# Substitutions in a nanobody against the TonB C-terminal protein

Target, TonB protein C-terminal from Flavobacteriaceae: MRKFLILLMVCGFTSCDFFESKDAKTQKLVNQEMQNIDWNEVDQYPLFSKCDETVTKVLQKKCFEETLFLHILEMLQENEFTVDNEVKDTVYVEFTSENNGSITVLNILNSEIFGSRKAEFDEKIEQSLNSLPQLEPALKRGIPIRSKFRIPIVINPK
Starting nanobody, numbered sequentially along the chain: DVQLVESGGGLVHPGGSLRLSCAASGRYSNALNMGWFRQAPGKDREFVAAISRVDGSTYYADSVQGRFTISRDNDKNSVYLQMNSLKPEDTAVYYCAAKFLFDGYGEPEVWSYWGRGTQVTVSS

Every structure and every outcome below is a computed prediction; nothing here was measured in a lab.

1. F100I and S112D on the target: probable impairment, and a large one. The running best remains the starting nanobody. Both positions lie in CDR3, where F100 packs against the target's F69 and L70 and S112 hydrogen-bonds to its E66. Neither new side chain can be placed reliably, so the new contacts are unknown. One likely problem is that D112 brings a negative charge towards E66, which is also negative.

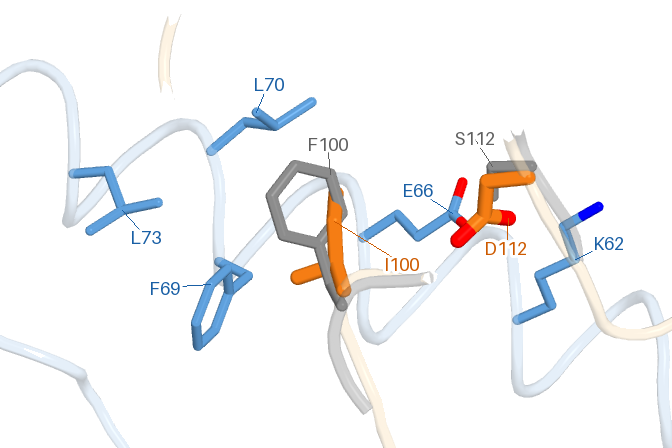
F100I and S112D laid onto the running best's pose, with old side chains gray, new ones orange and the target's K62, E66, F69, L70 and L73 blue. Only one of the repeated predictions is pictured each time, with dashes for its possible hydrogen bonds; the text goes by what most predictions agree on, which may be fewer bonds.

2. V54A in CDR2 with F100L in CDR3 is predicted to weaken binding to the target, so the running best stands. V54 packs on the target's T90 and P152, whereas A54 only grazes V154. L100 still packs on F69 and L70, and adds E66. The binder also shifts in its pose: S112 now bonds to K62, while N30 loses its hydrogen bond to N156 and R53 its salt bridge with D89. The smaller alanine probably leaves part of the surface uncovered.

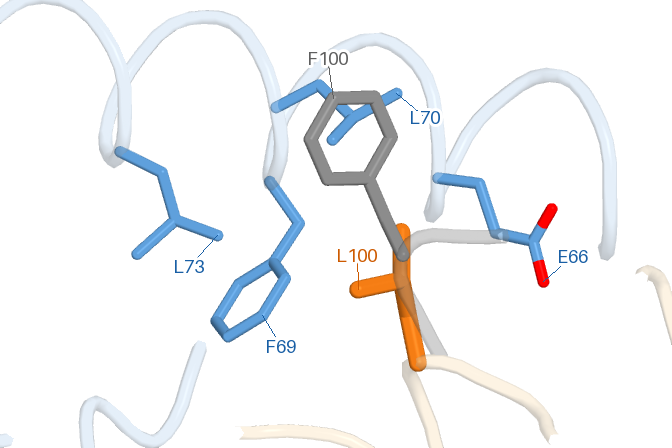
F100L beside the target's E66, F69, L70 and L73.

3. For binding to the target, Y28W in CDR1 with S112G in CDR3 is predicted to be harmful, and the running best is kept. Y28 packs on the target's L70, L73 and E74, and hydrogen-bonds to Q77 and to the backbone of E74. W28 packs only on L73 and Q77, with neither bond. G112 has no lasting contact in place of the serine's bond to E66, plausibly because glycine has no side chain to offer. R53 also loses its salt bridge with D89.

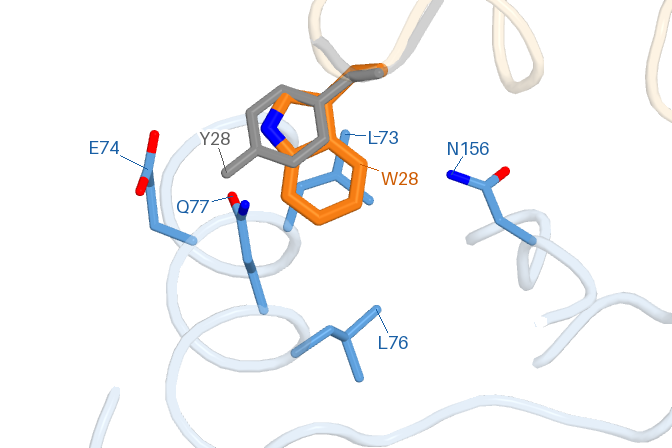
Y28W near the target's L73, E74, L76, Q77 and N156, with the old binder laid onto the new pose.

4. Following V110W and S112E, both in CDR3, binding to the target is predicted to be greatly reduced. The running best does not change. V110 has only light contact with the target's V58 and K62, and S112 bonds to E66. The mutant's placement of both residues is too uncertain to read contacts from. A second negative charge close to E66 is a plausible part of the trouble, though the pair cannot be separated.

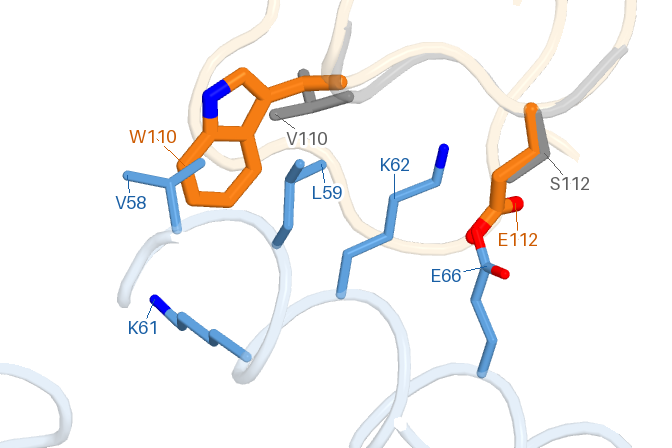
V110W and S112E laid onto the running best's pose, near the target's V58, L59, K61, K62 and E66.

5. V110T and S112F on the target: probable wash, so neither substitution is carried forward. T110 packs on the target's V58, which V110 hardly meets. F112 packs on K62 and E66, replacing the serine's hydrogen bond to E66. The pose shifts, and E109 trades its packing on L59 for V58 and loses its backbone hydrogen bond to K62. New packing may roughly offset the lost bonds.

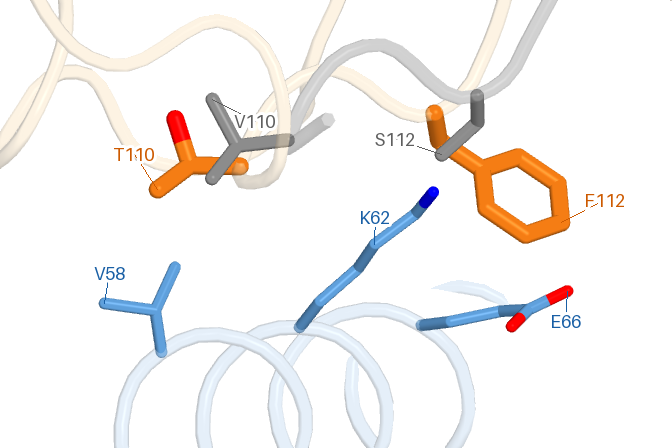
V110T and S112F near the target's V58, K62 and E66.

6. A31S in CDR1 with D103W in CDR3 is predicted to strengthen binding to the target, and this mutant becomes the running best. D103 forms a salt bridge with the target's K61 but sits close to the like-charged E65. W103 instead packs on V58, K61, K62 and E65, and hydrogen-bonds to E65. S31 has only slight contact where A31 packed on V154. R53 swaps its salt bridge with D89 for packing on K88, despite the like charge, and a hydrogen bond to N156. The broad tryptophan, free of the aspartate's charge, probably suits this mixed surface better.

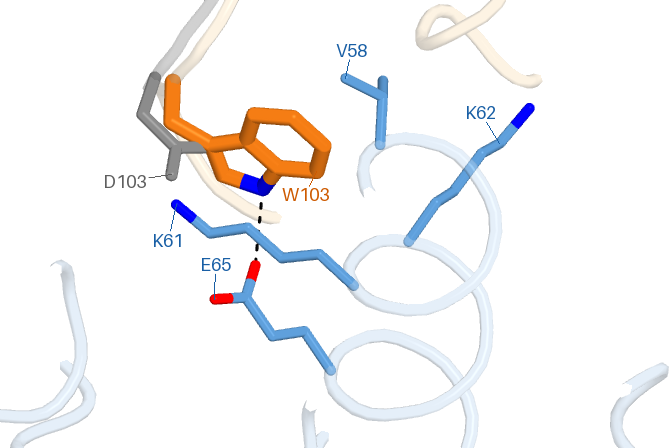
D103W near the target's V58, K61, K62 and E65.

7. For binding to the target, Y28K in CDR1 with L101H in CDR3 is predicted to be very harmful. The running best keeps Y28, which packs on the target's L70, L73, E74 and Q77 and bonds to Q77, and L101, which packs on E65 and F69. Neither replacement has a dependable modelled position. Lysine has no aromatic ring to lay against the leucines, which may outweigh any attraction to E74.

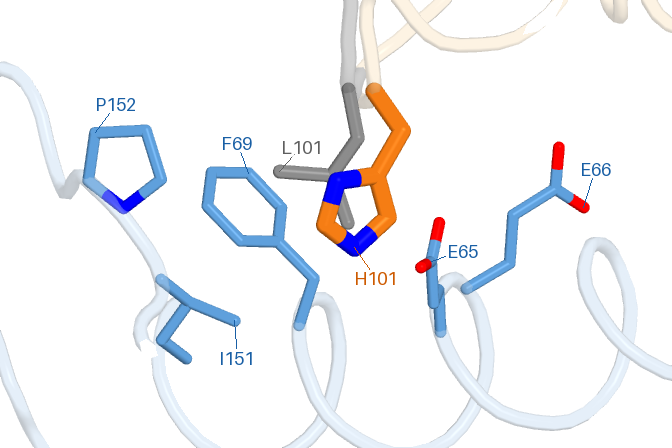
L101H laid onto the running best's pose, near the target's E65, E66, F69, I151 and P152.

8. Following R27K in CDR1 and F100S in CDR3, binding to the target is predicted to be greatly reduced, and both substitutions are dropped. R27 hydrogen-bonds to the target's Q77; K27 merely brushes it. F100 packs on F69, L70 and L73, but S100 reaches only F69. Serine is small and polar, so it is probably a poor filler for this largely nonpolar patch.

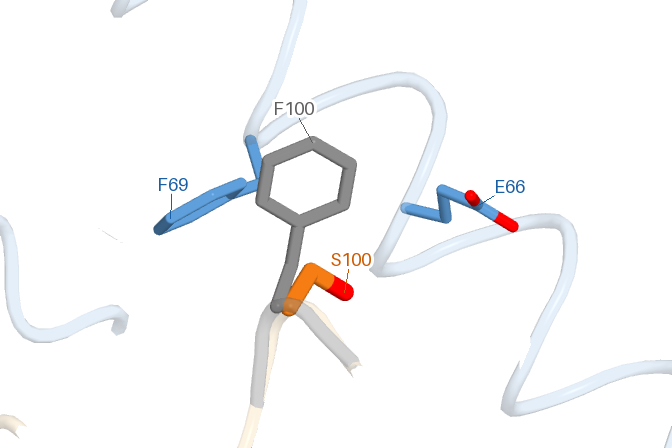
F100S near the target's E66 and F69, with the old binder laid onto the new pose.

9. Y28K and W111N on the target: probable impairment, again large, and the running best is unchanged. Y28, in CDR1, has its packing and its bond to the target's Q77 to lose; W111, in CDR3, touches K62 only lightly. The model leaves both new residues without a trustworthy position. As before, the missing aromatic ring at position 28 is a reasonable suspect, but W111N may contribute too.

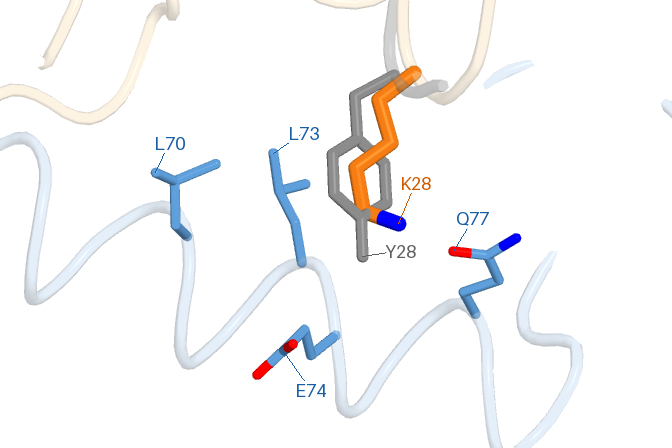
Y28K laid onto the running best's pose, near the target's L70, L73, E74 and Q77.

10. Y28F in CDR1 with V110F in CDR3 is predicted to weaken binding to the target greatly, so the running best holds. F28 keeps all the tyrosine's packing on the target's L70, L73, E74 and Q77, but without the hydroxyl it loses the hydrogen bond to Q77. F110 gains packing on V58, while V54 loses its packing on P152. These modest changes do not fully explain so large a predicted drop.

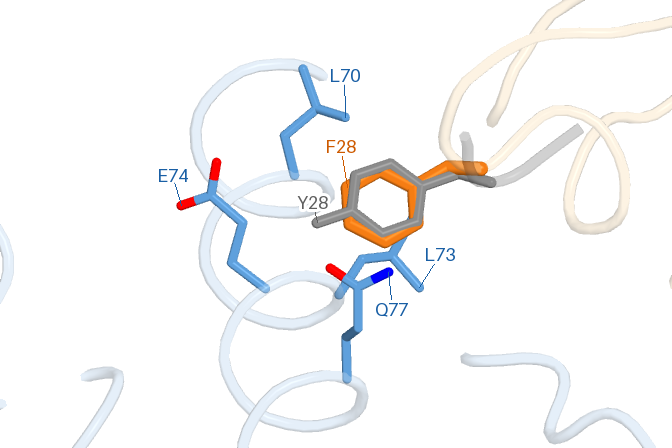
Y28F near the target's L70, L73, E74 and Q77.

11. For binding to the target, Y28H in CDR1 with V54Q in CDR2 is predicted to be beneficial, and both substitutions enter the running best. H28 still packs on the target's L73, E74 and Q77, giving up L70, and exchanges the bond to Q77 for one to E74. V54 packs on P152 and bonds to K88 through its backbone; Q54 packs on Q32, T90 and V154 and hydrogen-bonds to Y92. S31 now bonds to N156, and S52 to Q32. Glutamine's longer, polar side chain probably suits this mixed strand surface.

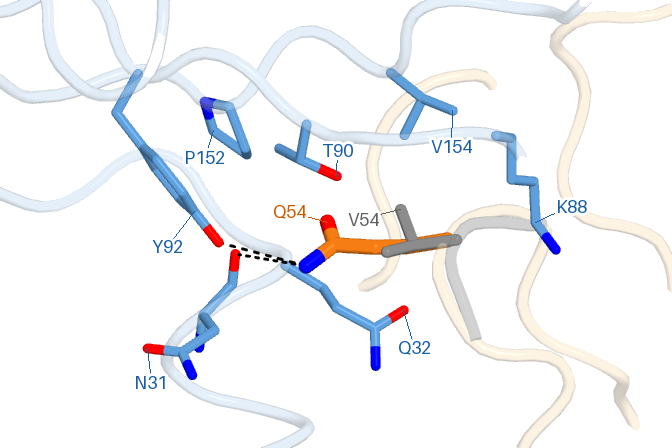
V54Q near the target's N31, Q32, K88, T90, Y92, P152 and V154, with the old binder laid onto the new pose.

12. Following K99D and F100Y, neighbors in CDR3, binding to the target is predicted to be greatly reduced. The running best stays put. K99 lightly touches the target's E66; D99 forms a salt bridge with K62 but sits near the like-charged E66. Y100 keeps the packing on F69, L70 and L73 and adds E66. The pose shifts, however: L101 loses I151 and P152, and W103 loses its bond to E65. Those losses may cost more than the new salt bridge returns.

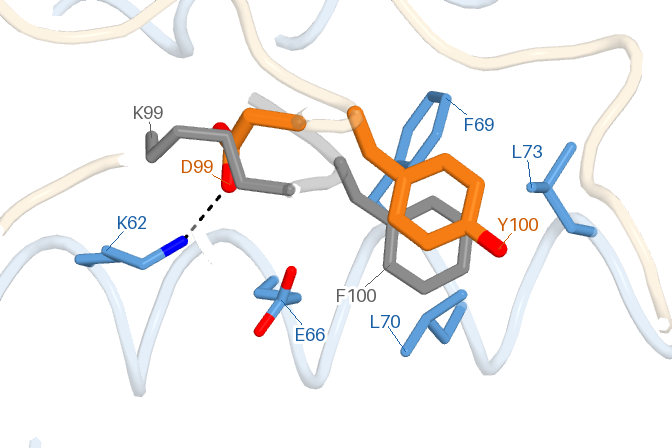
K99D and F100Y near the target's K62, E66, F69, L70 and L73.

13. F100D and F102L on the target: probable impairment, and a large one, leaving the running best as it is. Both lie in CDR3. F100 packs on the target's F69, L70 and L73, while F102 packs on L29 and Q32 and shares a backbone-to-backbone hydrogen bond with Q32. The mutant's positions for both are unreliable. A charged aspartate is probably unwelcome against a nonpolar patch.

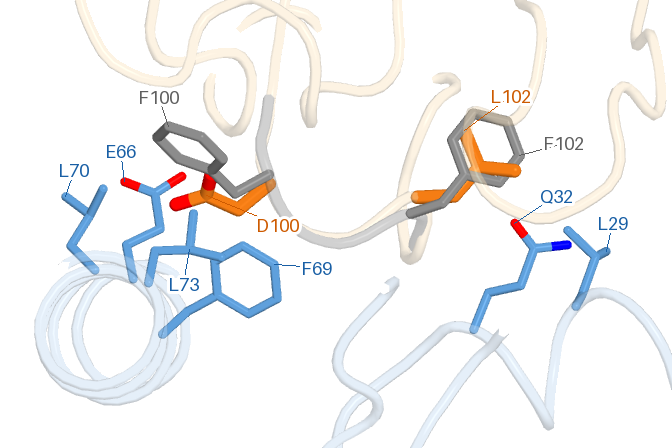
F100D and F102L laid onto the running best's pose, near the target's L29, Q32, E66, F69, L70 and L73.

14. R27P in CDR1 with F100Q in CDR3 is predicted to weaken binding to the target greatly, and neither is kept. R27 now packs on the target's E74, forms a salt bridge with it and bonds to Q77; F100 holds its nonpolar patch. Neither replacement can be located with confidence. Proline has no charge with which to pair with E74, a likely loss whatever Q100 does.

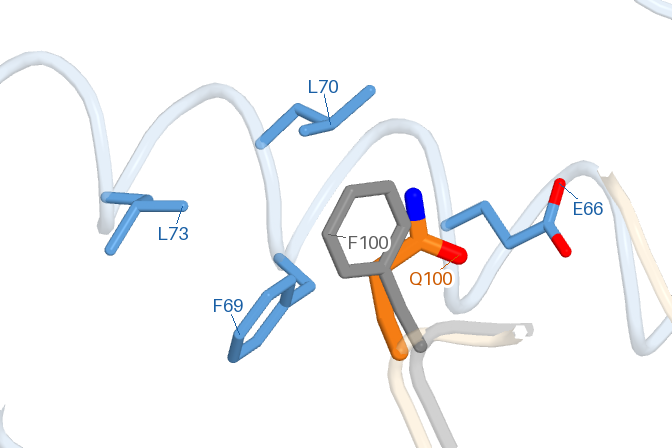
F100Q near the target's E66, F69, L70 and L73.

15. For binding to the target, S57Y in CDR2 with F100M in CDR3 is predicted to be very harmful, so the running best survives. S57 hardly meets the target's K28, whereas Y57 packs on V30. M100 keeps F69 and L70 but drops L73. H28 and N33 gain contacts, yet S52 loses its bond to Q32, and R53 loses K88 and N156. Methionine is nonpolar but not aromatic, which may matter here; the mixed contacts do not settle it.

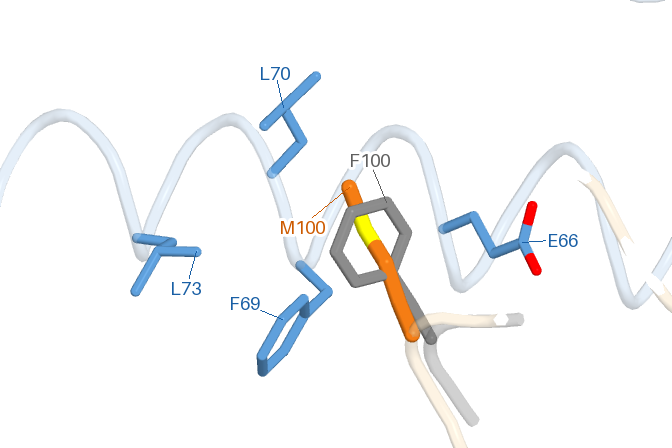
F100M near the target's E66, F69, L70 and L73.

16. Following R27Q in CDR1 and L101N in CDR3, binding to the target is predicted to be greatly reduced, with no change to the running best. Q27 keeps the bond to the target's Q77 but loses the salt bridge with E74. L101 packs on E65, F69, I151 and P152; N101 packs on and bonds to E65 alone. H28 also loses its bond to E74. Polar asparagine is probably a weak substitute for leucine among nonpolar neighbors.

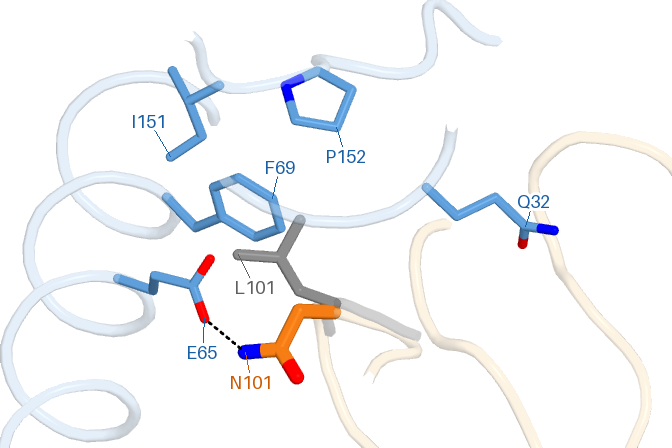
L101N near the target's Q32, E65, F69, I151 and P152.

17. N33D and E109R on the target: probable impairment, also large, and the running best is retained. N33, in CDR1, lightly touches the target's Q32, and D33 has no stable contact. E109, in CDR3, packs on L59 and bonds to K62 through its backbone; R109 only skims T56, L59 and K62. The pose shifts, and S52 and Q54 lose their contacts with Q32. Placing a positive arginine near K62 probably adds repulsion.

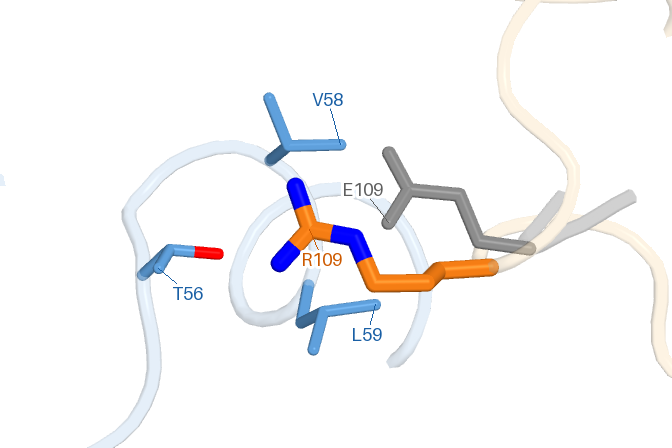
E109R near the target's T56, V58 and L59.

The overall best is the mutant carrying Y28H, A31S, V54Q and D103W, predicted to bind far better than the starting nanobody.

Final nanobody: DVQLVESGGGLVHPGGSLRLSCAASGRHSNSLNMGWFRQAPGKDREFVAAISRQDGSTYYADSVQGRFTISRDNDKNSVYLQMNSLKPEDTAVYYCAAKFLFWGYGEPEVWSYWGRGTQVTVSS

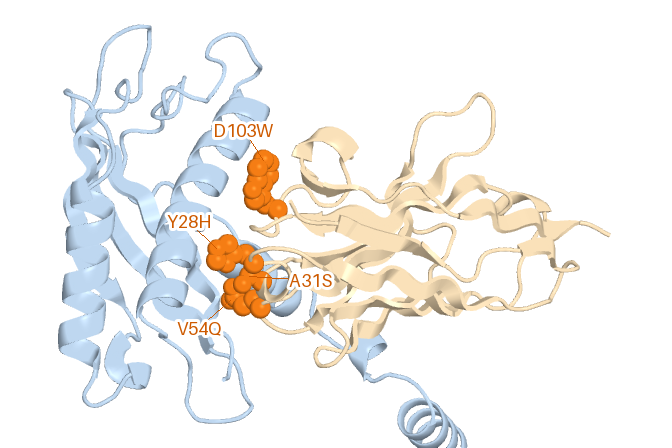
The whole final complex, with the target pale blue, the binder pale orange and the side chains that differ from the start shown as orange spheres.

What this target wants from a binder

The predictions favor a CDR3 with a nonpolar core. F100 covers the target's F69, L70 and L73, and no mutant that replaced it, whether with a nonpolar, polar or charged residue or with tyrosine, was predicted to improve. L101 beside it also favors a nonpolar side chain, since histidine and asparagine both appeared in much weaker mutants. Each of these substitutions had a partner, so the pattern is suggestive rather than proven.

Around that core, the target asks for side chains that combine packing with polar contact. Tryptophan at 103 spans V58, K61, K62 and E65, histidine at 28 serves L73, E74 and Q77, and glutamine at 54 reaches Q32, T90 and Y92. These arrived in two pairs, so their separate shares are unknown. At 28, lysine, phenylalanine and tryptophan all appeared in weaker mutants. Arginine at 27 looks worth keeping for its salt bridge with E74.

Charge needs care. The predictions disfavor acids at 112, beside E66, and advise caution over a positive charge at 109, near K62. Serine at 112 bonds to E66; phenylalanine there was tolerated alongside V110T, while glycine appeared in a weaker mutant. Bulky aromatics at 110 appeared only in much weaker pairs, so they offer little encouragement.